# Fitting a minibinder to a Nesterenkonia sigma factor

How can a small protein cover a surface where greasy and charged side chains sit side by side? This site on an RNA polymerase sigma-70 factor (ECF subfamily) from Nesterenkonia mixes leucines with acids, arginines and glutamines. Burying the leucines can pay, but polar groups buried with them need partners to replace the water they lose.

Target: MQVLSYRGVERMRDQADASFDISDAFEKNAEPLFAFALNALGDRSVAEDCVEETFVRAGHDRDGYTAQDGAGRTWLFSIMRNIVTDQLRARAGRVAPAQRETAEWESRSAIEDRLMEERLDLYEALSGLISEHREVIAAVQIEGITYQQLSERTGVGVGTLRTRMYNGLRCLQQALERKGPS

Starting binder, 71 residues: MSKKRKKYKKKAKKLLKQLEKLRKEGKVPPKDFIVQKMFITSVAQYDPDGDLEELEEFLKNFEKYLKKLEK

A model of the two together, with the target as the first chain:
Amino acid sequence: MQVLSYRGVERMRDQADASFDISDAFEKNAEPLFAFALNALGDRSVAEDCVEETFVRAGHDRDGYTAQDGAGRTWLFSIMRNIVTDQLRARAGRVAPAQRETAEWESRSAIEDRLMEERLDLYEALSGLISEHREVIAAVQIEGITYQQLSERTGVGVGTLRTRMYNGLRCLQQALERKGPS
Amino acid sequence: MSKKRKKYKKKAKKLLKQLEKLRKEGKVPPKDFIVQKMFITSVAQYDPDGDLEELEEFLKNFEKYLKKLEK
């Protein structure tokens, strides 16, 4: 009878450190991952499930996670992109049964993959914003409410929300320009 | 609402339509389209009581940006 499996011992040491890092990664990344999934899928409940699944997969395959600049975030978004792609494929299967030629599906999938990459860059850039910028952008641009409605919800003055939006969008633009199309 | 504000909101809607047209023509990089649409809608659609001088300056700069894209 084995006291400990060799895999279990190795995982216990690394998993203790990775588990602690995963909690920090969740606090920093759950909101932008949710915005990505919500924007792609249009369903809040499904988007929440996608965020949970992302972190379940991240915890299961911890070797891909690092605390270094950008690597862990990029990795988390790659997991989320795969989950969202699977959801979109499942929706296309229900609406367009697999009676179509593979070439048509590959061509359409390639277009959707390009759009996903562009949205991923956007959401990575959003993840680099301070929370007050992300919150106003998400509420106004994703939820689609006015500054007055957001002011009533949060107790933050409309003037402050305008400044946060303007500054947040400038930061977002600068982050996207560094990544560049070319 | 003042006459100036109505004029600027009408211009913002026109510029938004121009941005969308250029997008359909493939003249707007996808990353630029999303951010620029967020800028124009945050001013014109979601901020009915914004500062008129800032709105005027924004609209002039936005129009200049669109003219660069038409080339």
């Amino acid at each position: 009878m084995q006291v400990l499996s060799y895999r279990g011992v190795e995982r216990m040491r690394d998993q203790a450190d990775a588990s602690f890092d995963i909690s920090d990664a969740f606090e920093k990344n759950a909101e932008p991952l949710f915005a990505f999934a919500l924007n792609a899928l249009g369903d809040r409940s499904v988007a929440e499930d996608c965020v949970e699944e992302t972190f379940v997969r991240a915890g299961h395959d911890r070797d891909g996670y690092t605390a270094q600049d950008g690597a862990g975030r990029t990795w988390l978004f790659s997991i989320m992109r795969n989950i969202v792609t699977d959801q979109l494929r499942a929706r296309a299967g229900r609406v367009a049964p697999a009676q179509r030629e593979t070439a048509e599906w590959e061509s359409r999938s390639a277009i959707e993959d390009r759009l996903m990459e562009e949205r991923l860059d956007l959401y990575e850039a959003l993840s680099g914003l301070i929370s007050e910028h992300r919150e106003v952008i998400a509420a106004v641009q994703i939820e689609g409410i006015t500054y007055q409605q957001l002011s009533e919800r949060t107790g933050v003055g409309v003037g402050t929300l305008r400044t946060r939006m303007y500054n947040g969008l400038r930061c977002l633009q600068q982050a996207l320009e560094r990544k560049g199309p070319s | 609402m003042s006459k100036k504000r109505k004029k600027y909101k009408k211009k913002a809607k026109k510029l938004l339509k121009q941005l969308e047209k250029l997008r359909k023509e493939g003249k707007v990089p996808p990353k630029d389209f999303i951010v620029q649409k967020m800028f124009i809608t945050s001013v014109a659609q979601y901020d009915p009581d914004g500062d008129l001088e800032e709105l005027e300056e924004f609209l002039k700069n936005f129009e200049k940006y669109l003219k660069k894209l038409e080339k």

The binder met the target mainly through its second helix and the following loop. All structures and effects on binding here were computed, and none was measured.

## P30L+I34V+F39S+Y46M

Set against the starting binder, the first running best, this design was predicted to bind worse. All four helix 2 positions had touched the target: P30 at E118, I34 at L122, F39 at L169 and R170, and Y46 at V140. The variant could not be placed reliably. Smaller side chains at 34 and 39 may have cost packing, but the four effects cannot be separated.

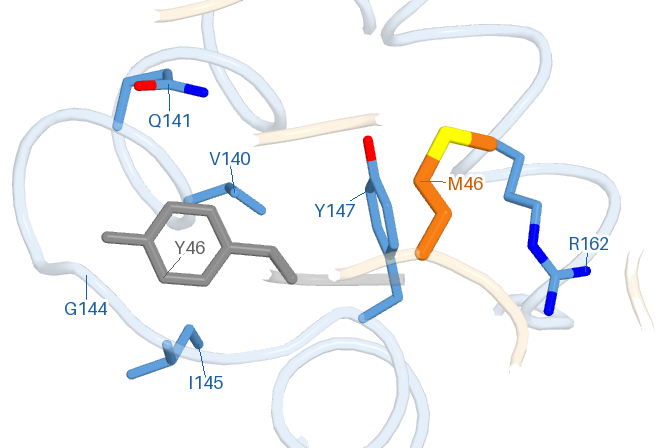
Y46M laid onto the earlier pose near target V140, Q141 and Y147, with the old side chain gray, the new one orange and target residues blue. Throughout, dashed lines are the polar contacts of just the one model drawn; the description keeps to bonds found in a majority of the models.

## D49S

D49S decreased the binder's predicted affinity. D49, in the loop after helix 2, had only grazed target R162, and the serine variant's pose was uncertain. Removing a negative charge near that arginine may have mattered.

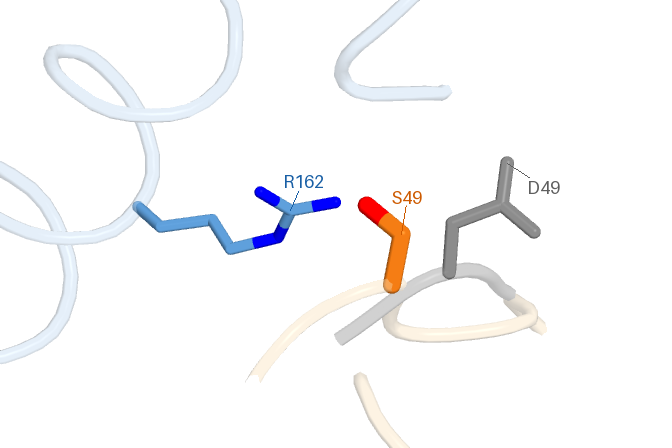
D49S laid onto the earlier pose beside target R162.

## I34K

Modelled binding after I34K was worse than that of the running best. The isoleucine had rested against target L122, and no dependable pose emerged with lysine. A charged side chain is probably a poor partner for that leucine.

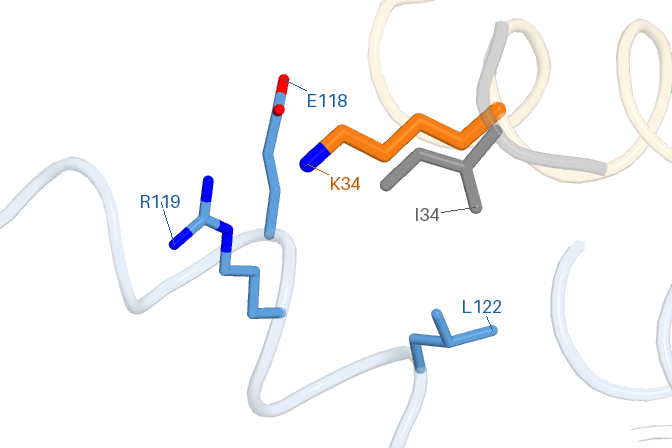
I34K with target E118, R119 and L122.

## K31Y

With K31Y, the binder was expected to grip the target less well. K31, early in helix 2, had formed a salt bridge with target D121. Tyrosine has no charge to offer and its rigid ring may have fitted poorly, though the pose was too uncertain to tell.

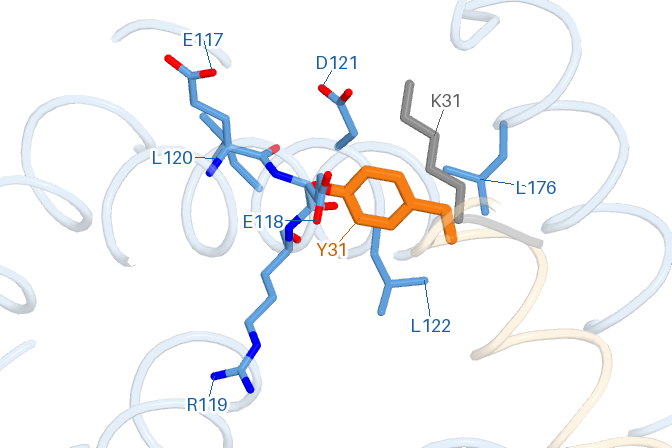
K31Y laid onto the earlier pose near target E118, D121 and L176.

## E20Y

Relative to the running best, E20Y was predicted to bind better, and it was carried forward. Neither glutamate nor tyrosine at this helix 1 position touched the target consistently. Elsewhere, binder K31 gained a contact with target S182, but that hardly explains the improvement.

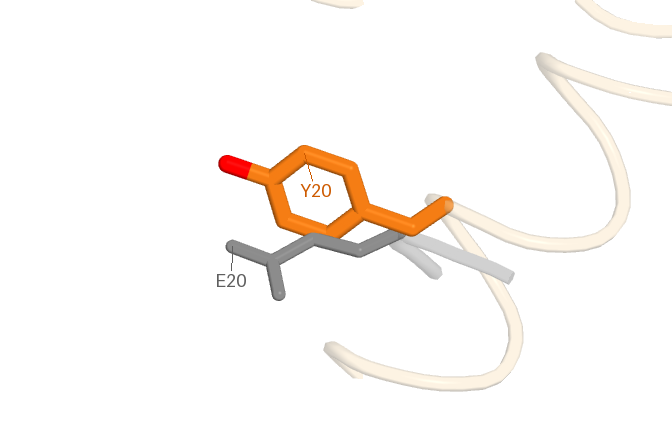
E20Y, with no target residue close enough to draw.

## Y46M

Added to the new running best, Y46M gave inferior predicted binding. The tyrosine, late in helix 2, had lain against target V140, Q141 and G144. Methionine left the placement unresolved, perhaps because a flexible chain cannot replace a broad, flat ring there.

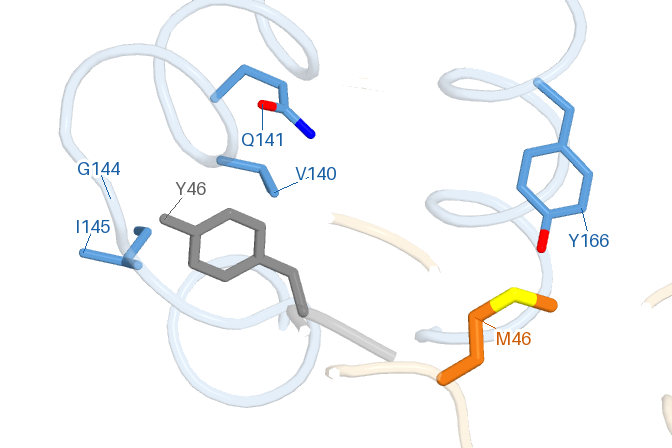
Y46M laid onto the earlier pose near target V140, Q141 and G144.

## V35L+F39H+Y46F+D47Q

These mutations sharply decreased predicted affinity. Binder V35 had touched target L172 and Q173, F39 had covered L169 and R170, Y46 had lain along V140, Q141 and G144, and D47 had paired with R162. No trustworthy pose remained. Neutral glutamine cannot keep D47's salt bridge, but any of the four could have contributed.

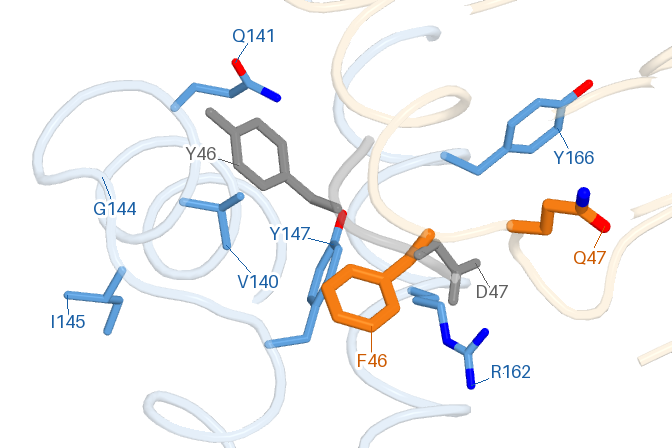
Y46F and D47Q with target V140, Q141, Y147 and R162.

## G50K

Computed binding after G50K fell below that of the running best. This loop glycine had just brushed target R162, and the variant's position was unclear. Lysine may have repelled the arginine or restricted a backbone bend that glycine allows.

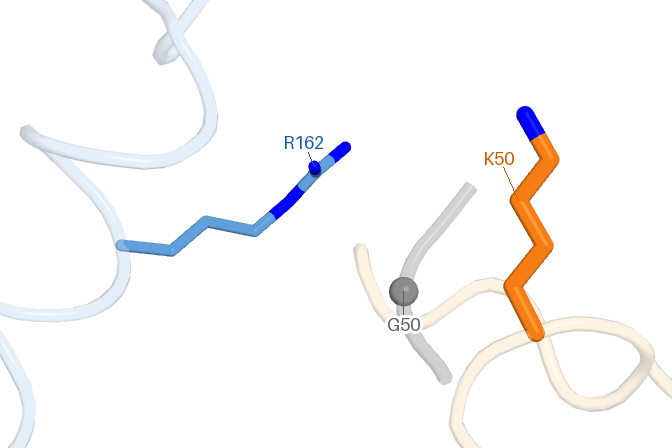
G50K laid onto the earlier pose beside target R162.

## M38T

With M38T, the modelled grip was far worse. From the middle of helix 2, M38 had packed against target Q141 and L169, with a backbone hydrogen bond to Q141. The variant had no convincing pose. Threonine is short, polar and less comfortable in helices, so it probably could not fill the same space.

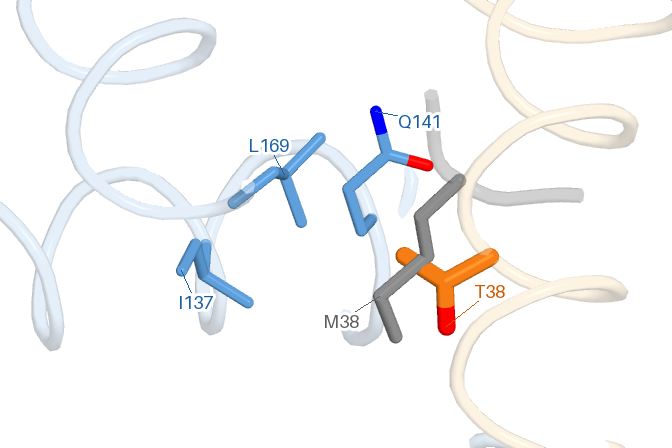
M38T with target I137, Q141 and L169.

## D47E

D47E was predicted to bind worse than the running best. Just past helix 2, the aspartate had touched target Y147 and formed a salt bridge with R162. Glutamate kept the charge, yet the pose became doubtful, suggesting that side-chain length matters here too.

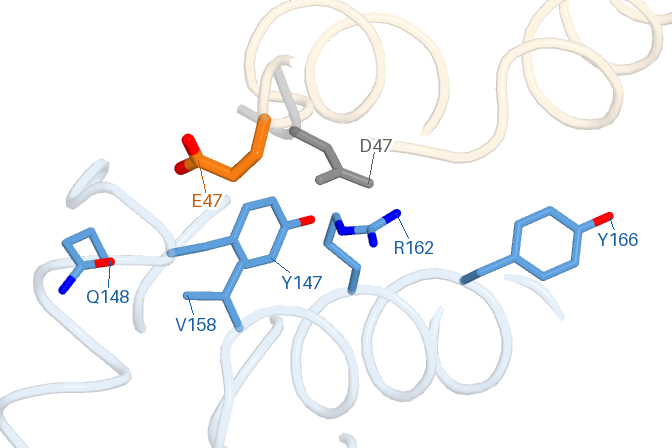
D47E with target Y147, Q148 and R162.

## P29W+K31P+M38H+D47F

This design's predicted binding was far inferior to the running best's. Binder P29 had only skimmed target S182, but K31 and D47 had made salt bridges with D121 and R162, and M38 had sat against Q141 and L169. The model found no secure placement. Losing both charges and the methionine together plausibly cost too much, though no single mutation can be blamed.

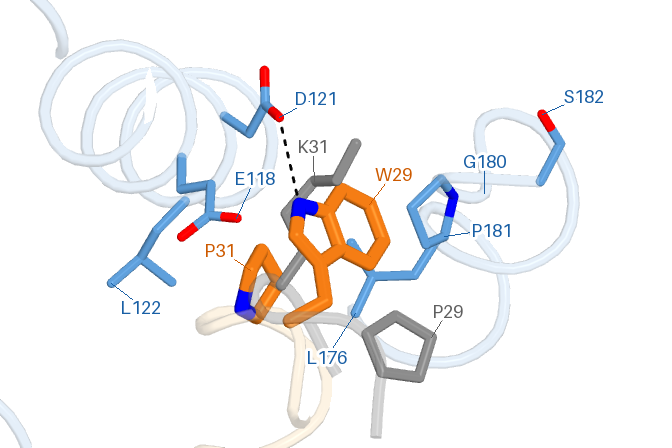
K31P and P29W with target E118, D121, L176 and S182.

## K31Q

K31Q left predicted affinity about the same and was not kept. The lysine's salt bridge with target D121 and contact with S182 gave way to glutamine packing against L176. The salt bridge thus looked dispensable, so lost charge alone seems not to explain K31Y.

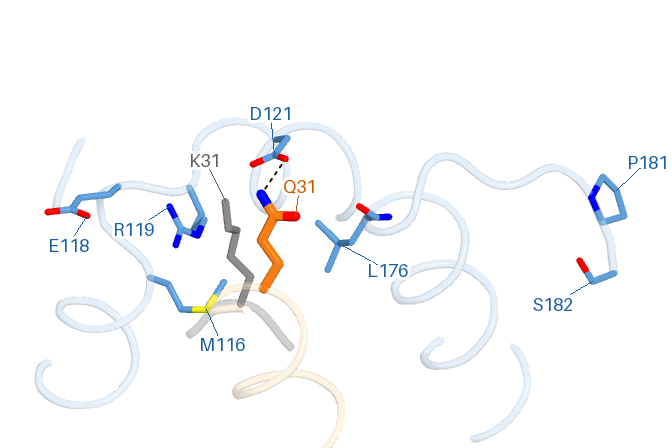
K31Q with target E118, D121, L176 and S182.

## E54D

Modelled binding after E54D was worse than the running best's. E54, in helix 3, had no lasting target contact, and the variant's pose was unreliable, so contacts offer no explanation. Aspartate's lower helix propensity is one possibility.

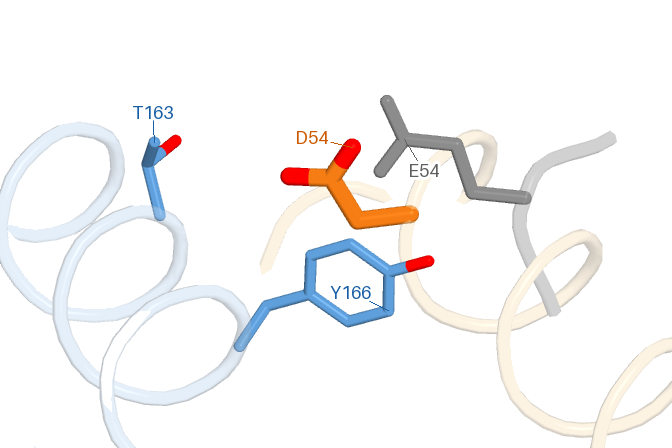
E54D with target T163 and Y166.

## R23L

With R23L, the binder was predicted to grip far better, and it became the running best. Neither side chain at this helix 1 position made steady target contact. However, binder P30, K31 and I34 all gained contacts with target E118, while V35 lost L172. Leucine may have acted indirectly, changing how the binder's helices settled.

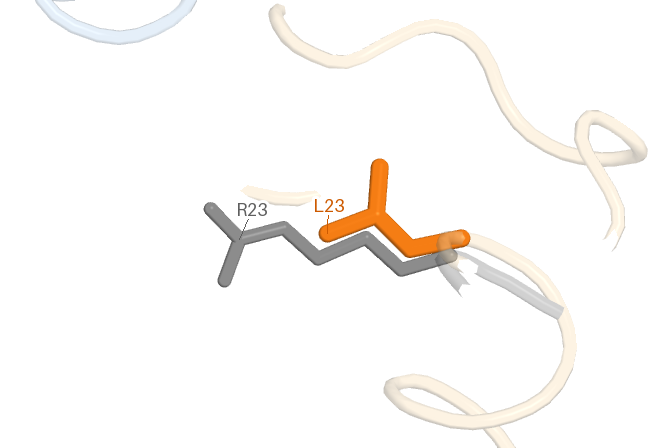
R23L, with no target residue close enough to draw.

## K31R+V35F+F39R+E53D

This design was predicted to bind better than the running best, and all four mutations were kept. K31 had touched target E118 and D121, forming a salt bridge only with D121. R31 bridged both acids, packed against L176 and hydrogen-bonded to its backbone, as arginine's broad charged tip allows.

Binder V35 had touched only Q173, whereas the larger F35 also reached L172 and L176. R39 traded phenylalanine's packing on Y166, L169 and R170 for a hydrogen bond to Q173. Position 53, in helix 3, stayed out of steady contact.

Elsewhere, binder L23 reached target I111 and L115, and I34 gained L115 while losing its steady contact with L122. Contacts from binder P30 to E118 and S42 to M165 were also lost. The improvement belongs to the whole set.

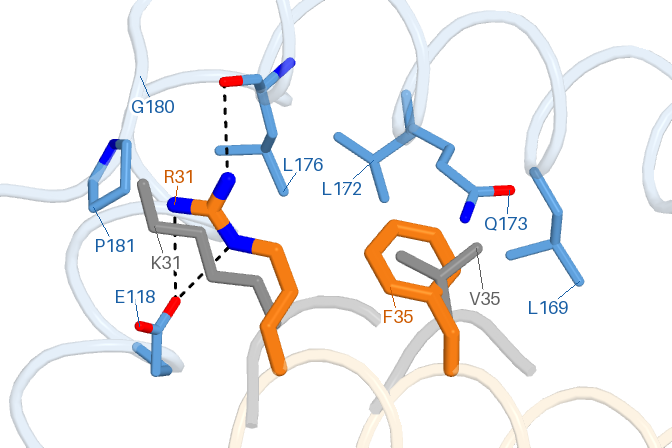
K31R and V35F with target E118, L172, Q173 and L176.

## The final design

The best design overall carried E20Y+R23L+K31R+V35F+F39R+E53D. It was predicted to bind far better than the start, with a confidently modelled interface.

Final binder: MSKKRKKYKKKAKKLLKQLYKLLKEGKVPPRDFIFQKMRITSVAQYDPDGDLDELEEFLKNFEKYLKKLEK

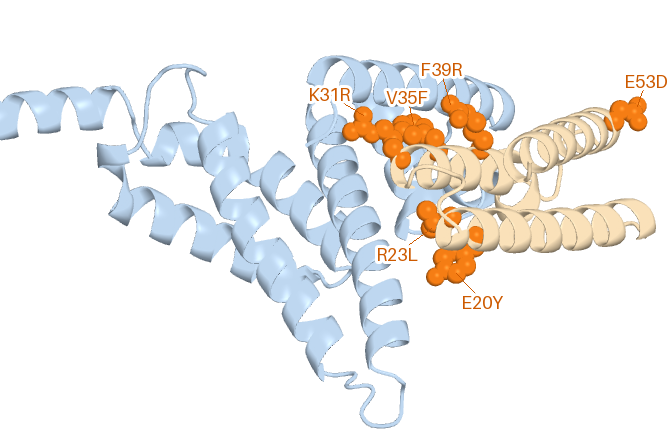
The final complex, with the target pale blue, the binder pale orange and side chains that differ from the start as orange spheres.

## What this target wants

The predictions favor hydrophobic side chains over the target's nonpolar patches: binder L23, F33 and I34 around L115, F35 on L172 and L176, and the long M38 between L122 and L169. An aromatic Y46 suits the stretch around V140 and G144. Tyrosine was also preferred at 20, for unclear reasons.

Among polar contacts, they favor the short acid D47 facing target R162, and small hydroxyl side chains, T41 and S42, bonding to Q141. R31 beside E118 and D121 and R39 beside Q173 fit the best model, although they, like F35, were never tested alone.

They disfavor lysine at 34, threonine at 38, methionine at 46, tyrosine at 31 and a longer acid at 47. Even at the interface's edge or beyond it, D49, G50 and E54 were predicted to do better than the replacements tried.